The chemical problem at this site was to cover a patch of aliphatic and aromatic side chains while also satisfying the serine, arginines and aspartate of a neighbouring loop. The target was a TIR domain-containing protein from rosids, and the binder was a nanobody.

Target sequence, possibly a single domain of the protein: MEAIKDSAATIAVISRRYADSRWCLEELARVVEYRKLLLPVFYQVDPSHVRKQKGPFEQDFLNLEERFGVEKVARWRRAMEKAGGISGWDSRIWE

Starting nanobody: QVKLQESGGGLVQPGGSLRLSCASSVPVSSIIVVGWYRQAPGKQRELVAGITRRRNIYYADSVKGRFTISRDDAKNTVFLQMNSLTTEDTAVYYCNAIRDEGGDPVDYWGQGTQVTVSS

Predicted starting complex, target first:
């Protein structure tokens, strides 16, 4: 059965240090998995780096894989990929 | 520490209007984004409207055309004007601000204000 229409939405401000905390990644993963509406704000980061876990996120994800294992981190990578693909607000354009 | 104070909630009849205020202890121009959320009993909290530092605006489909979010920098306050209210708008409304604290975005929440739409 398809996931129930999600009436809940949330703002996620994704910054250079977003992947420093597993708690941010866990929350993001739950939003994506429950198909909640997500409004990303890409704060001083390139959305393509969020989508591909590159740039400021590359080393963080390598470190997470070493600590928590590839399977656990793959879930977080998938969440980042989905979030980086959403049309949201890019703060670099503001400044 | 950022503090947010909501006000303006109350009891109103269907078709009525209310204006919610979210007063900030810091300049609203220093906040990345302010969101108004609501939570009805037994439901998940949902984003209703948002406004960024550059005044980009989001509205949930359920409130488009009825609600208006705005920002008054001189008063350090974000407003939610709610018109044409229905019983489905009954909820506790929360103000959320996300502010850059030394390179790290940090969430701040108000205490909430009750809006009740009832005959």
């Amino acid at each position: 059965m398809e996931a129930i229409k999600d009436s809940a939405a949330t703002i996620a401000v994704i910054s250079r240090r977003y992947a420093d905390s597993r708690w941010c990644l866990e929350e993001l993963a739950r939003v994506v998995e429950y198909r909640k509406l997500l409004l990303p704000v890409f704060y001083q980061v390139d959305p393509s780096h969020v989508r591909k876990q590159k740039g400021p996120f590359e080393q963080d994800f390598l470190n997470l894989e070493e600590r928590f294992g590839v399977e656990k981190v793959a879930r977080w990578r998938r969440a980042m990929e989905k979030a980086g693909g959403i049309s949201g607000w890019d703060s670099r354009i503001w400044e | 520490q950022v503090k947010l104070q909501e006000s303006g909630g109350g009891l109103v009849q269907p078709g009525g209007s209310l204006r919610l205020s979210c007063a900030s202890s810091v300049p609203v121009s220093s906040i990345i984004v302010v969101g108004w959320y609501r939570q009805a009993p037994g439901k998940q909290r949902e984003l209703v409207a948002g406004i960024t530092r550059r005044r980009n605006i989001y509205y949930a489909d359920s409130v488009k055309g009825r609600f208006t979010i705005s920002r008054d920098d001189a008063k350090n306050t974000v407003f939610l004007q709610m018109n044409s209210l229905t019983t489905e708008d009954t909820a506790v409304y929360y103000c959320n601000a996300i502010r850059d604290e030394g390179g790290d975005p940090v969430d701040y929440w108000g205490q909430g204000t009750q809006v009740t739409v009832s005959s």

All structures and outcomes here came from computation, with no affinity measured. Numbering runs sequentially along each chain, not by an antibody scheme, and residues belong to the binder unless marked as the target's.

The first mutant was R53K/D100W. In CDR2, R53 formed a salt bridge with target E95, while D100 in CDR3 lay against target Y43 and hydrogen-bonded to it. The predicted effect was negative, and no reliable bound arrangement emerged. Lysine kept the charge with less reach, and tryptophan replaced a small acid with a bulky ring, so either could have disturbed the fit.

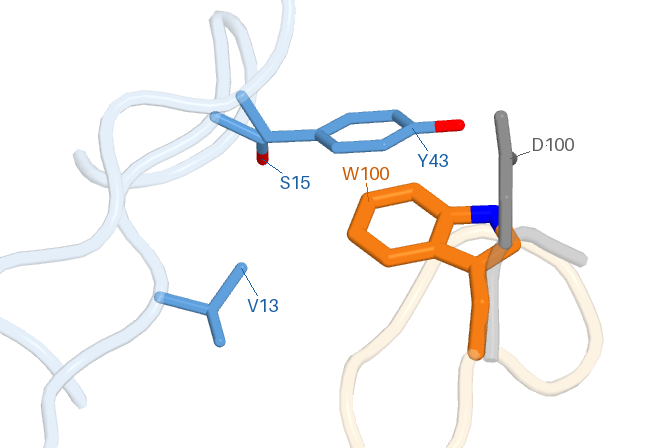
D100W is shown near target V13, S15 and Y43, with the old side chain gray, the new one orange and target residues blue. Throughout, dashed lines are the polar contacts of just the one model drawn; the text counts only contacts that most of the models share.

I98M changed a CDR3 residue that rested on V13, in a strand of the target. Predicted binding was essentially unchanged, so the starting design remained the current lead. Methionine still touched target V13, although framework Y37 lost its hydrogen bond to the backbone of target I11. A flexible hydrophobic chain apparently could stand in for the branched one.

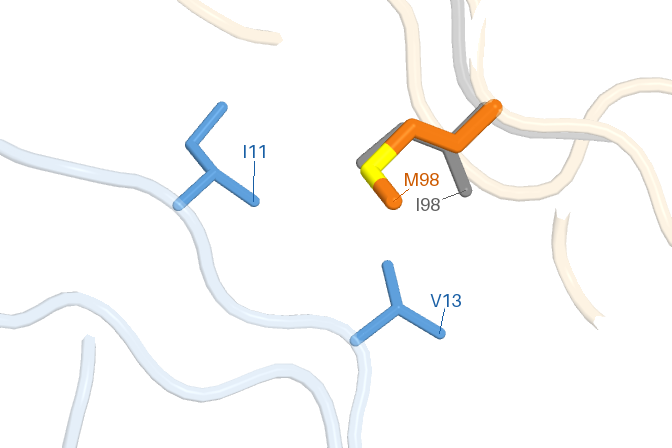
I98M is shown beside target I11 and V13.

D100Q/G102V altered the aspartate bonded to target Y43 and a CDR3 glycine that only grazed target R17. This mutant came out behind in the prediction and could not be placed on the target with confidence. Removing the charge or adding a branched side chain might have changed the loop's shape, but the effects could not be separated.

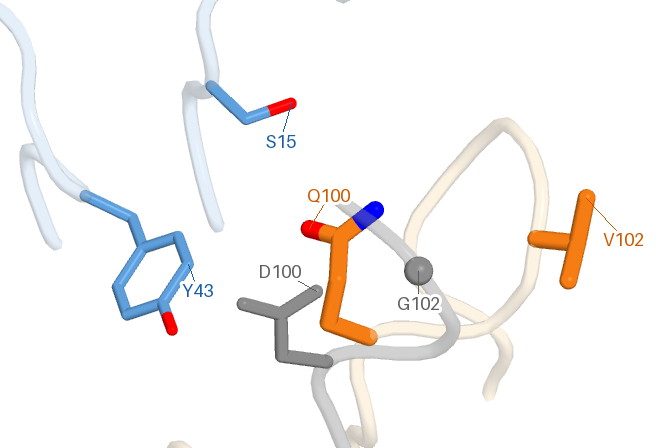
D100Q/G102V is shown with target S15 and Y43.

G50W/Y58M involved two CDR2 positions: G50 made marginal contact with target W89, and Y58 lay across target L39 and W89. The pair was predicted to impair binding severely, leaving no trustworthy pose. There may have been no room for tryptophan where glycine had been, and methionine may have been a poor substitute for a flat ring.

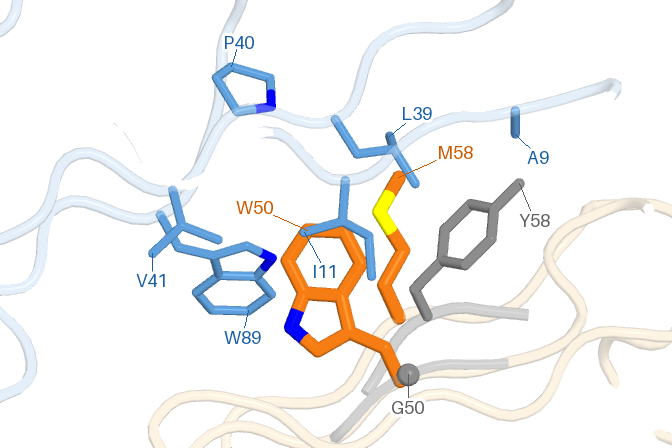
G50W/Y58M is shown among target A9, I11, L39, P40, V41 and W89.

R54G removed a CDR2 side chain that leaned on target W94. The mutant was predicted to bind more tightly and became the current lead. Glycine itself hardly reached target W94, but neighbouring R53 now settled against that ring. The smaller, more flexible residue plausibly let the loop rearrange, so that a neighbour took over the contact.

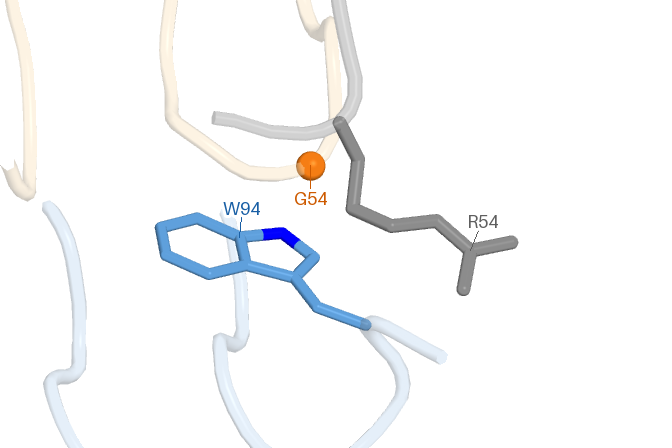
R54G is shown next to target W94.

On that background, N56I replaced a CDR2 asparagine that touched target W89 and hydrogen-bonded to target W94. It was predicted to diminish binding. Isoleucine contacted both tryptophans, and framework E46 and L47 picked up contacts with target A8 and A9, but the bond to target W94 disappeared and I32 lost contact with that ring. The amide probably provided a positioning interaction that hydrophobic contact could not replace.

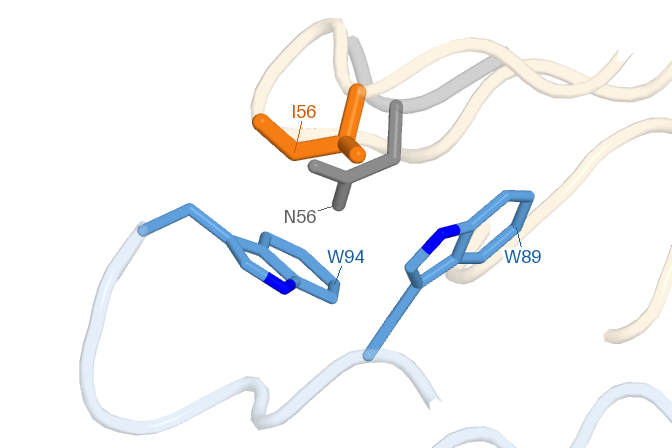
N56I is shown with target W89 and W94.

Y58E/I98L exchanged the tyrosine on target L39 and W89 and the isoleucine on target V13. The predicted effect was strongly negative, with no dependable model of the complex. Putting a carboxylate against nonpolar side chains seemed the likelier cause, since it would have to shed water without gaining a partner, though leucine's different branching could have contributed.

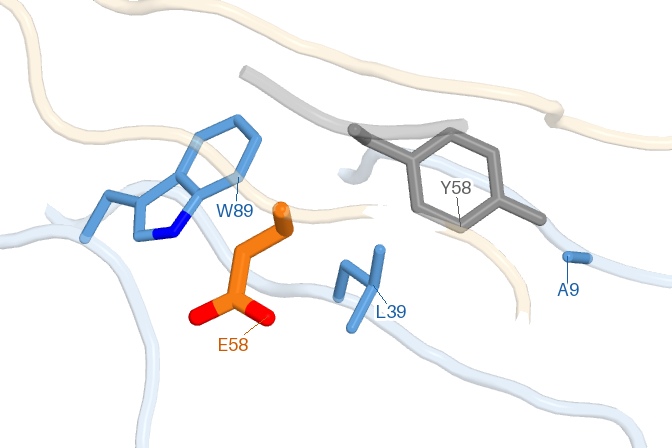
Y58E is shown near target A9, L39 and W89.

T52V swapped a hydroxyl for a methyl group at a CDR2 position touching target W89 and W94. It came out far behind in the prediction. Valine contacted target V41 and W89 but no longer target W94; meanwhile, N56 lost its hydrogen bond to target W94 and Y58 came off target W89. Because threonine and valine are nearly the same size, the hydroxyl probably helped keep CDR2 aligned on the tryptophans.

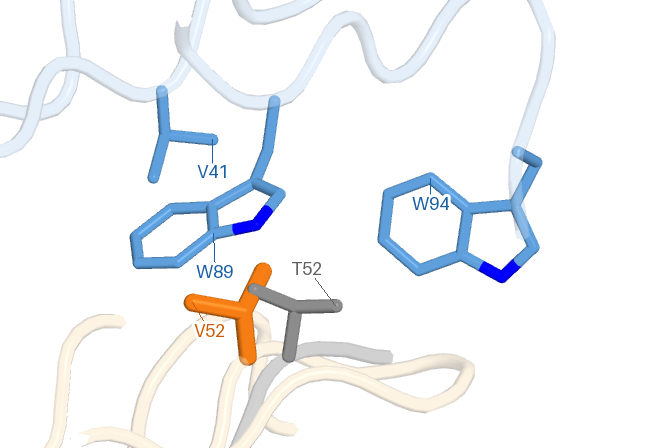
T52V is shown with target V41, W89 and W94.

In R53L/Y58R, the original arginine lay on target W94 and the tyrosine on target L39 and W89. This mutant was predicted to bind more weakly. Both replacements kept those partners, and the only loss elsewhere was between I32 and target W94. The contacts explained little here, although touching the same residues need not mean fitting them equally well.

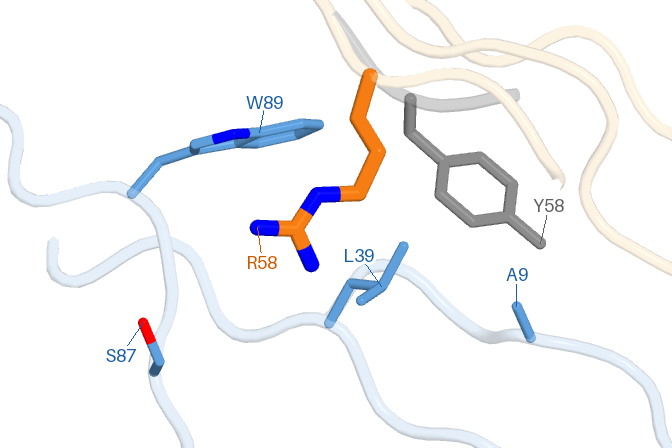
Y58R is shown alongside target A9, L39, S87 and W89.

I98E put an acid in place of the isoleucine resting on target V13. It was predicted to diminish binding sharply, and the binder's placement became uncertain. Since methionine had been tolerated, the likely problem was the cost of burying a charge against a hydrophobic strand.

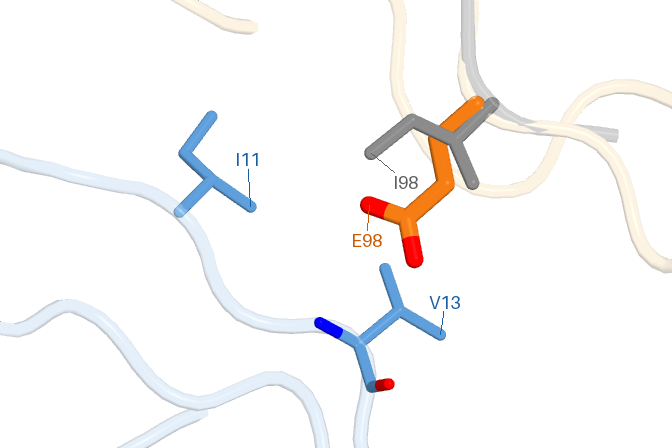
I98E is shown near target I11 and V13, with the mutant laid onto the earlier design's pose.

I32V/D107S shortened a CDR1 residue that touched target V13, Y43 and W94, and removed a CDR3 acid with no persistent target contact. The combination was predicted to improve binding and joined R54G in the current lead. Valine kept the same partners, and S107 also made no lasting contact.

The visible changes lay elsewhere in CDR3. D100 switched its hydrogen bond from target Y43 to target S15, the backbones of G102 and G103 bonded to target R16 and S15 respectively, and P105 left target S15. The loop seemed to have reseated on the polar edge of the site, but neither mutation could be credited alone.

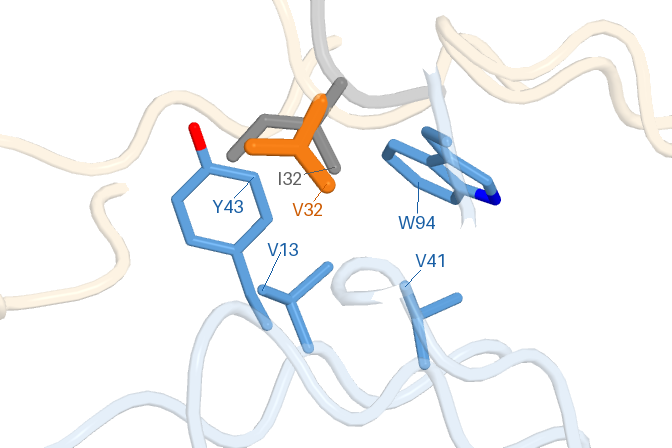
I32V is shown among target V13, V41, Y43 and W94.

G54P/P105R replaced the glycine that skimmed target W94 and a CDR3 proline now seated on target V13 and Y18. The mutant was predicted to bind much more weakly, and no convincing pose was found. Proline could have restricted the CDR2 backbone, while arginine brought a long, charged chain to a largely nonpolar spot.

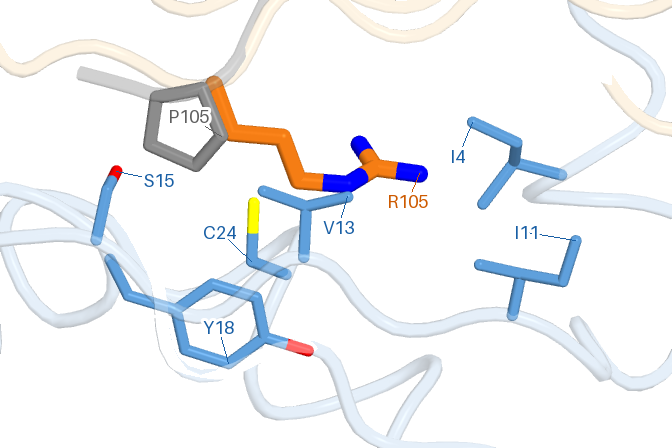
P105R is shown with target I4, I11, V13, S15, Y18 and C24.

G103S added a side chain to a glycine whose backbone hydrogen-bonded to target S15 and to the backbone of target R17. The predicted effect was negative. Serine merely rested against target R17, and the bonds from D100 to target S15 and from G102 to target R16 also vanished, while P105 shifted from target Y18 to S15. Glycine probably allowed a backbone shape on which this network depended.

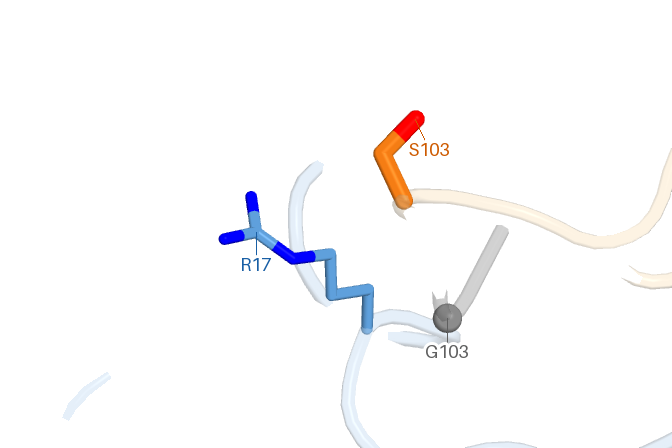
G103S is shown beside target R17, with the old binder laid onto the new pose.

Next door, G102A added a methyl group to a residue whose backbone bonded to target R16. It came out level in the prediction and was not carried forward. Alanine kept that hydrogen bond, suggesting that this position did not need glycine's special flexibility.

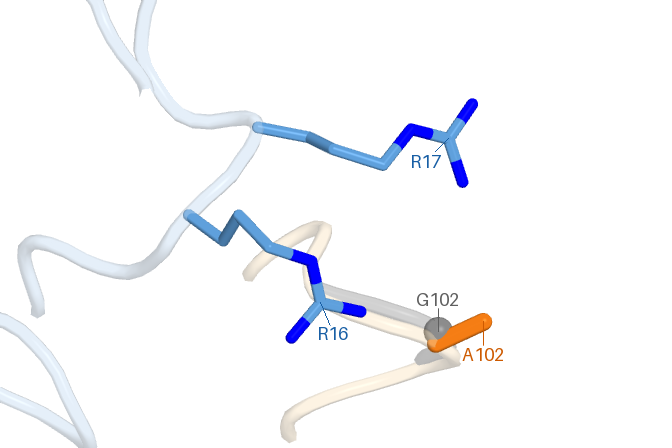
G102A is shown with target R16 and R17.

P105Q changed only the proline on target V13 and Y18. It was predicted to impair binding greatly. Glutamine touched target V13 and S15 but not Y18. The backbone bond from G102 moved from target R16 to R17, D100 lost its bond to target S15, and G103 lost its bond to target R17. Proline likely served both as a compact nonpolar contact and as a brace for the loop.

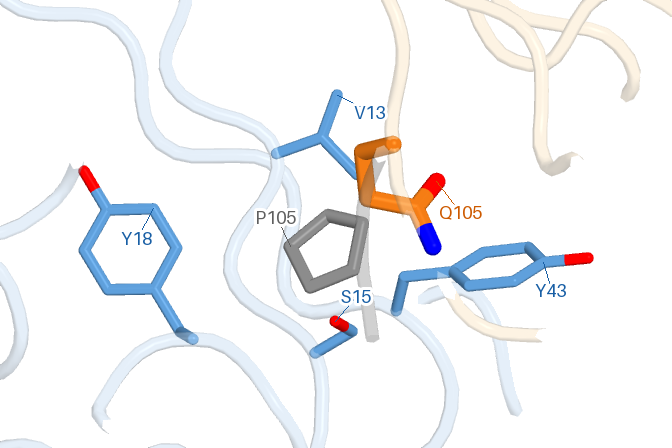
P105Q is shown near target V13, S15, Y18 and Y43.

R53L/G103Q replaced an arginine that by now lay on target Y43 and W94 and hydrogen-bonded to the former, along with the glycine bonded to target S15 and R17. This pair came out far behind in the prediction. Leucine retained only target W94, and glutamine scarcely reached target R17. D100 reverted from target S15 to Y43, G102 lost target R16, and P105 slid from target Y18 to S15. The resemblance to G103S suggested a similar disruption of CDR3, perhaps compounded by losing the arginine.

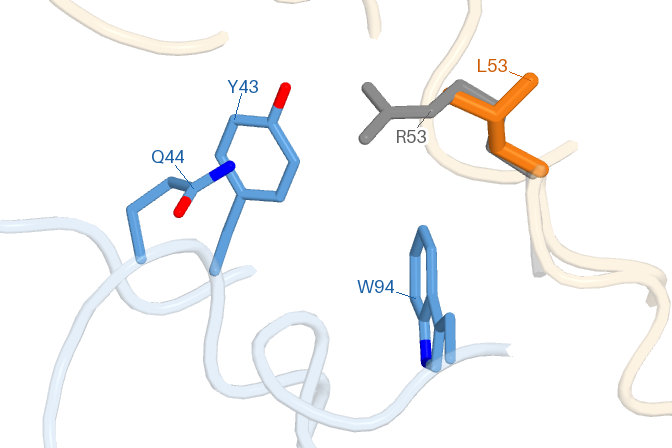
R53L is shown with target Y43, Q44 and W94.

D100V/G102N changed the aspartate that bonded to target S15 and touched target Y43, plus the glycine whose backbone bonded to target R16. The mutations were predicted to boost binding, and both entered the current lead. Valine lay against target S15 and Y43, while the N102 backbone bonded to target R17 as well as R16. A compact nonpolar group may have been easier to bury than a carboxylate, or the added backbone bond may have helped; neither mutation was tested alone.

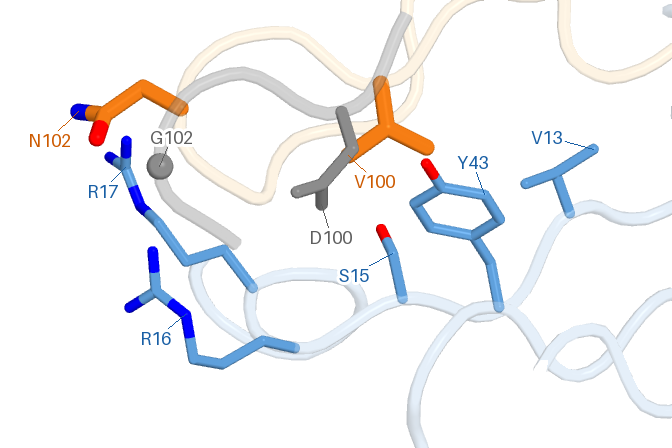
D100V/G102N is shown among target V13, S15, R16, R17 and Y43.

Y58K/P105S replaced the tyrosine, now spanning target L37, L39 and W89, and the proline on target V13 and Y18. The predicted effect was strongly negative. Lysine kept target L39 and W89 but lost L37. Serine stayed on target V13 and hydrogen-bonded to its backbone and to target S15, but lost target Y18. The new bonds apparently could not compensate for giving up the rings' packing and rigidity.

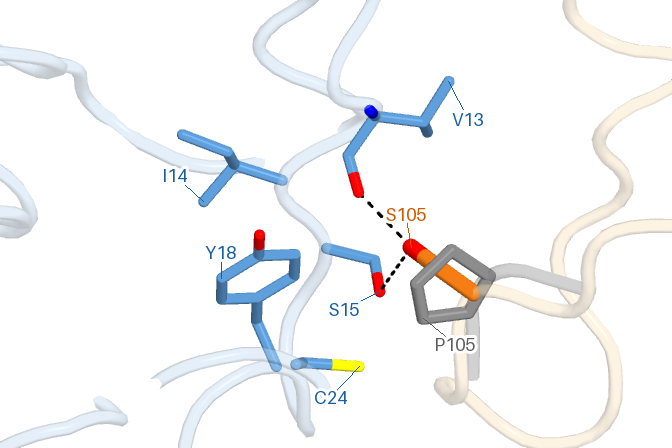
P105S is shown with target V13, I14, S15, Y18 and C24.

Y58F/S107E removed the hydroxyl from the tyrosine on target L37, L39 and W89, and put an acid in place of a serine without stable target contact. Predicted binding stayed about the same, and the current lead was retained. Phenylalanine covered target L37 and L39, though not W89, and E107 remained unengaged. Unless the mutations offset each other, the ring seemed to matter more than its hydroxyl.

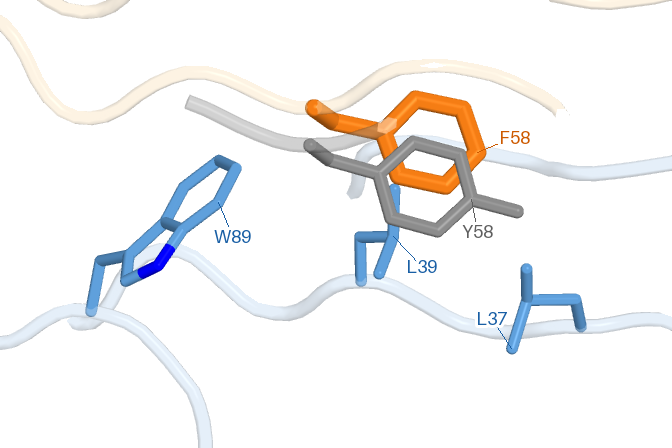
Y58F is shown beside target L37, L39 and W89.

The best design overall carried I32V/R54G/D100V/G102N/D107S. It came out far ahead of the starting nanobody in the prediction, with a confidently modelled interface.

Final sequence: QVKLQESGGGLVQPGGSLRLSCASSVPVSSIVVVGWYRQAPGKQRELVAGITRGRNIYYADSVKGRFTISRDDAKNTVFLQMNSLTTEDTAVYYCNAIRVENGDPVSYWGQGTQVTVSS

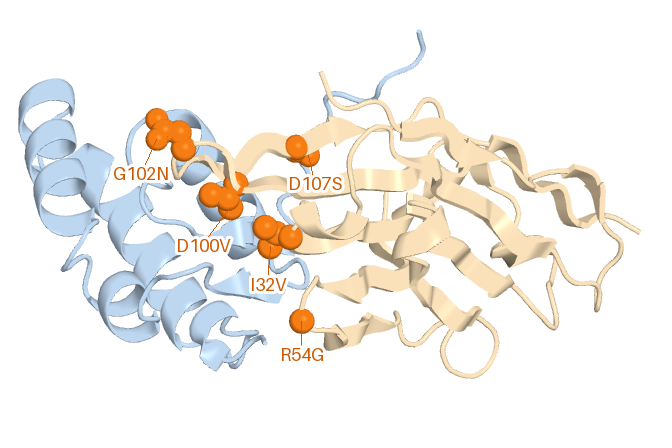
The whole final complex is shown with the target pale blue, the binder pale orange and the side chains that differ from the start as orange spheres.

Taken together, the predictions favored nonpolar cover for the target's strand: V33 and L47 on target I11, and V32, I98 and P105 on target V13, with methionine tolerated at 98. Around target W89 and W94 they favored a mixed surface, with small polar T52 and N56, glycine at 54, and an aromatic ring at 58 reaching target L37 and L39. R53 linked target Y43 and W94, although positions 53 and 58 were only ever changed alongside others.

At the target's S15 to R17 loop, the predictions favored backbone hydrogen bonds from positions 102 and 103, with glycine at 103 and proline at 105, while D104 paired with target R17. Valine at 100 with asparagine at 102 suited this edge, and position 107 appeared permissive. The changes to avoid, by these predictions, were an acid at 98, purely hydrophobic replacements at 52 or 56, and substitutions at 103 or 105. On the weaker evidence of paired mutations, so were bulk at 50 and a nonaromatic residue at 58.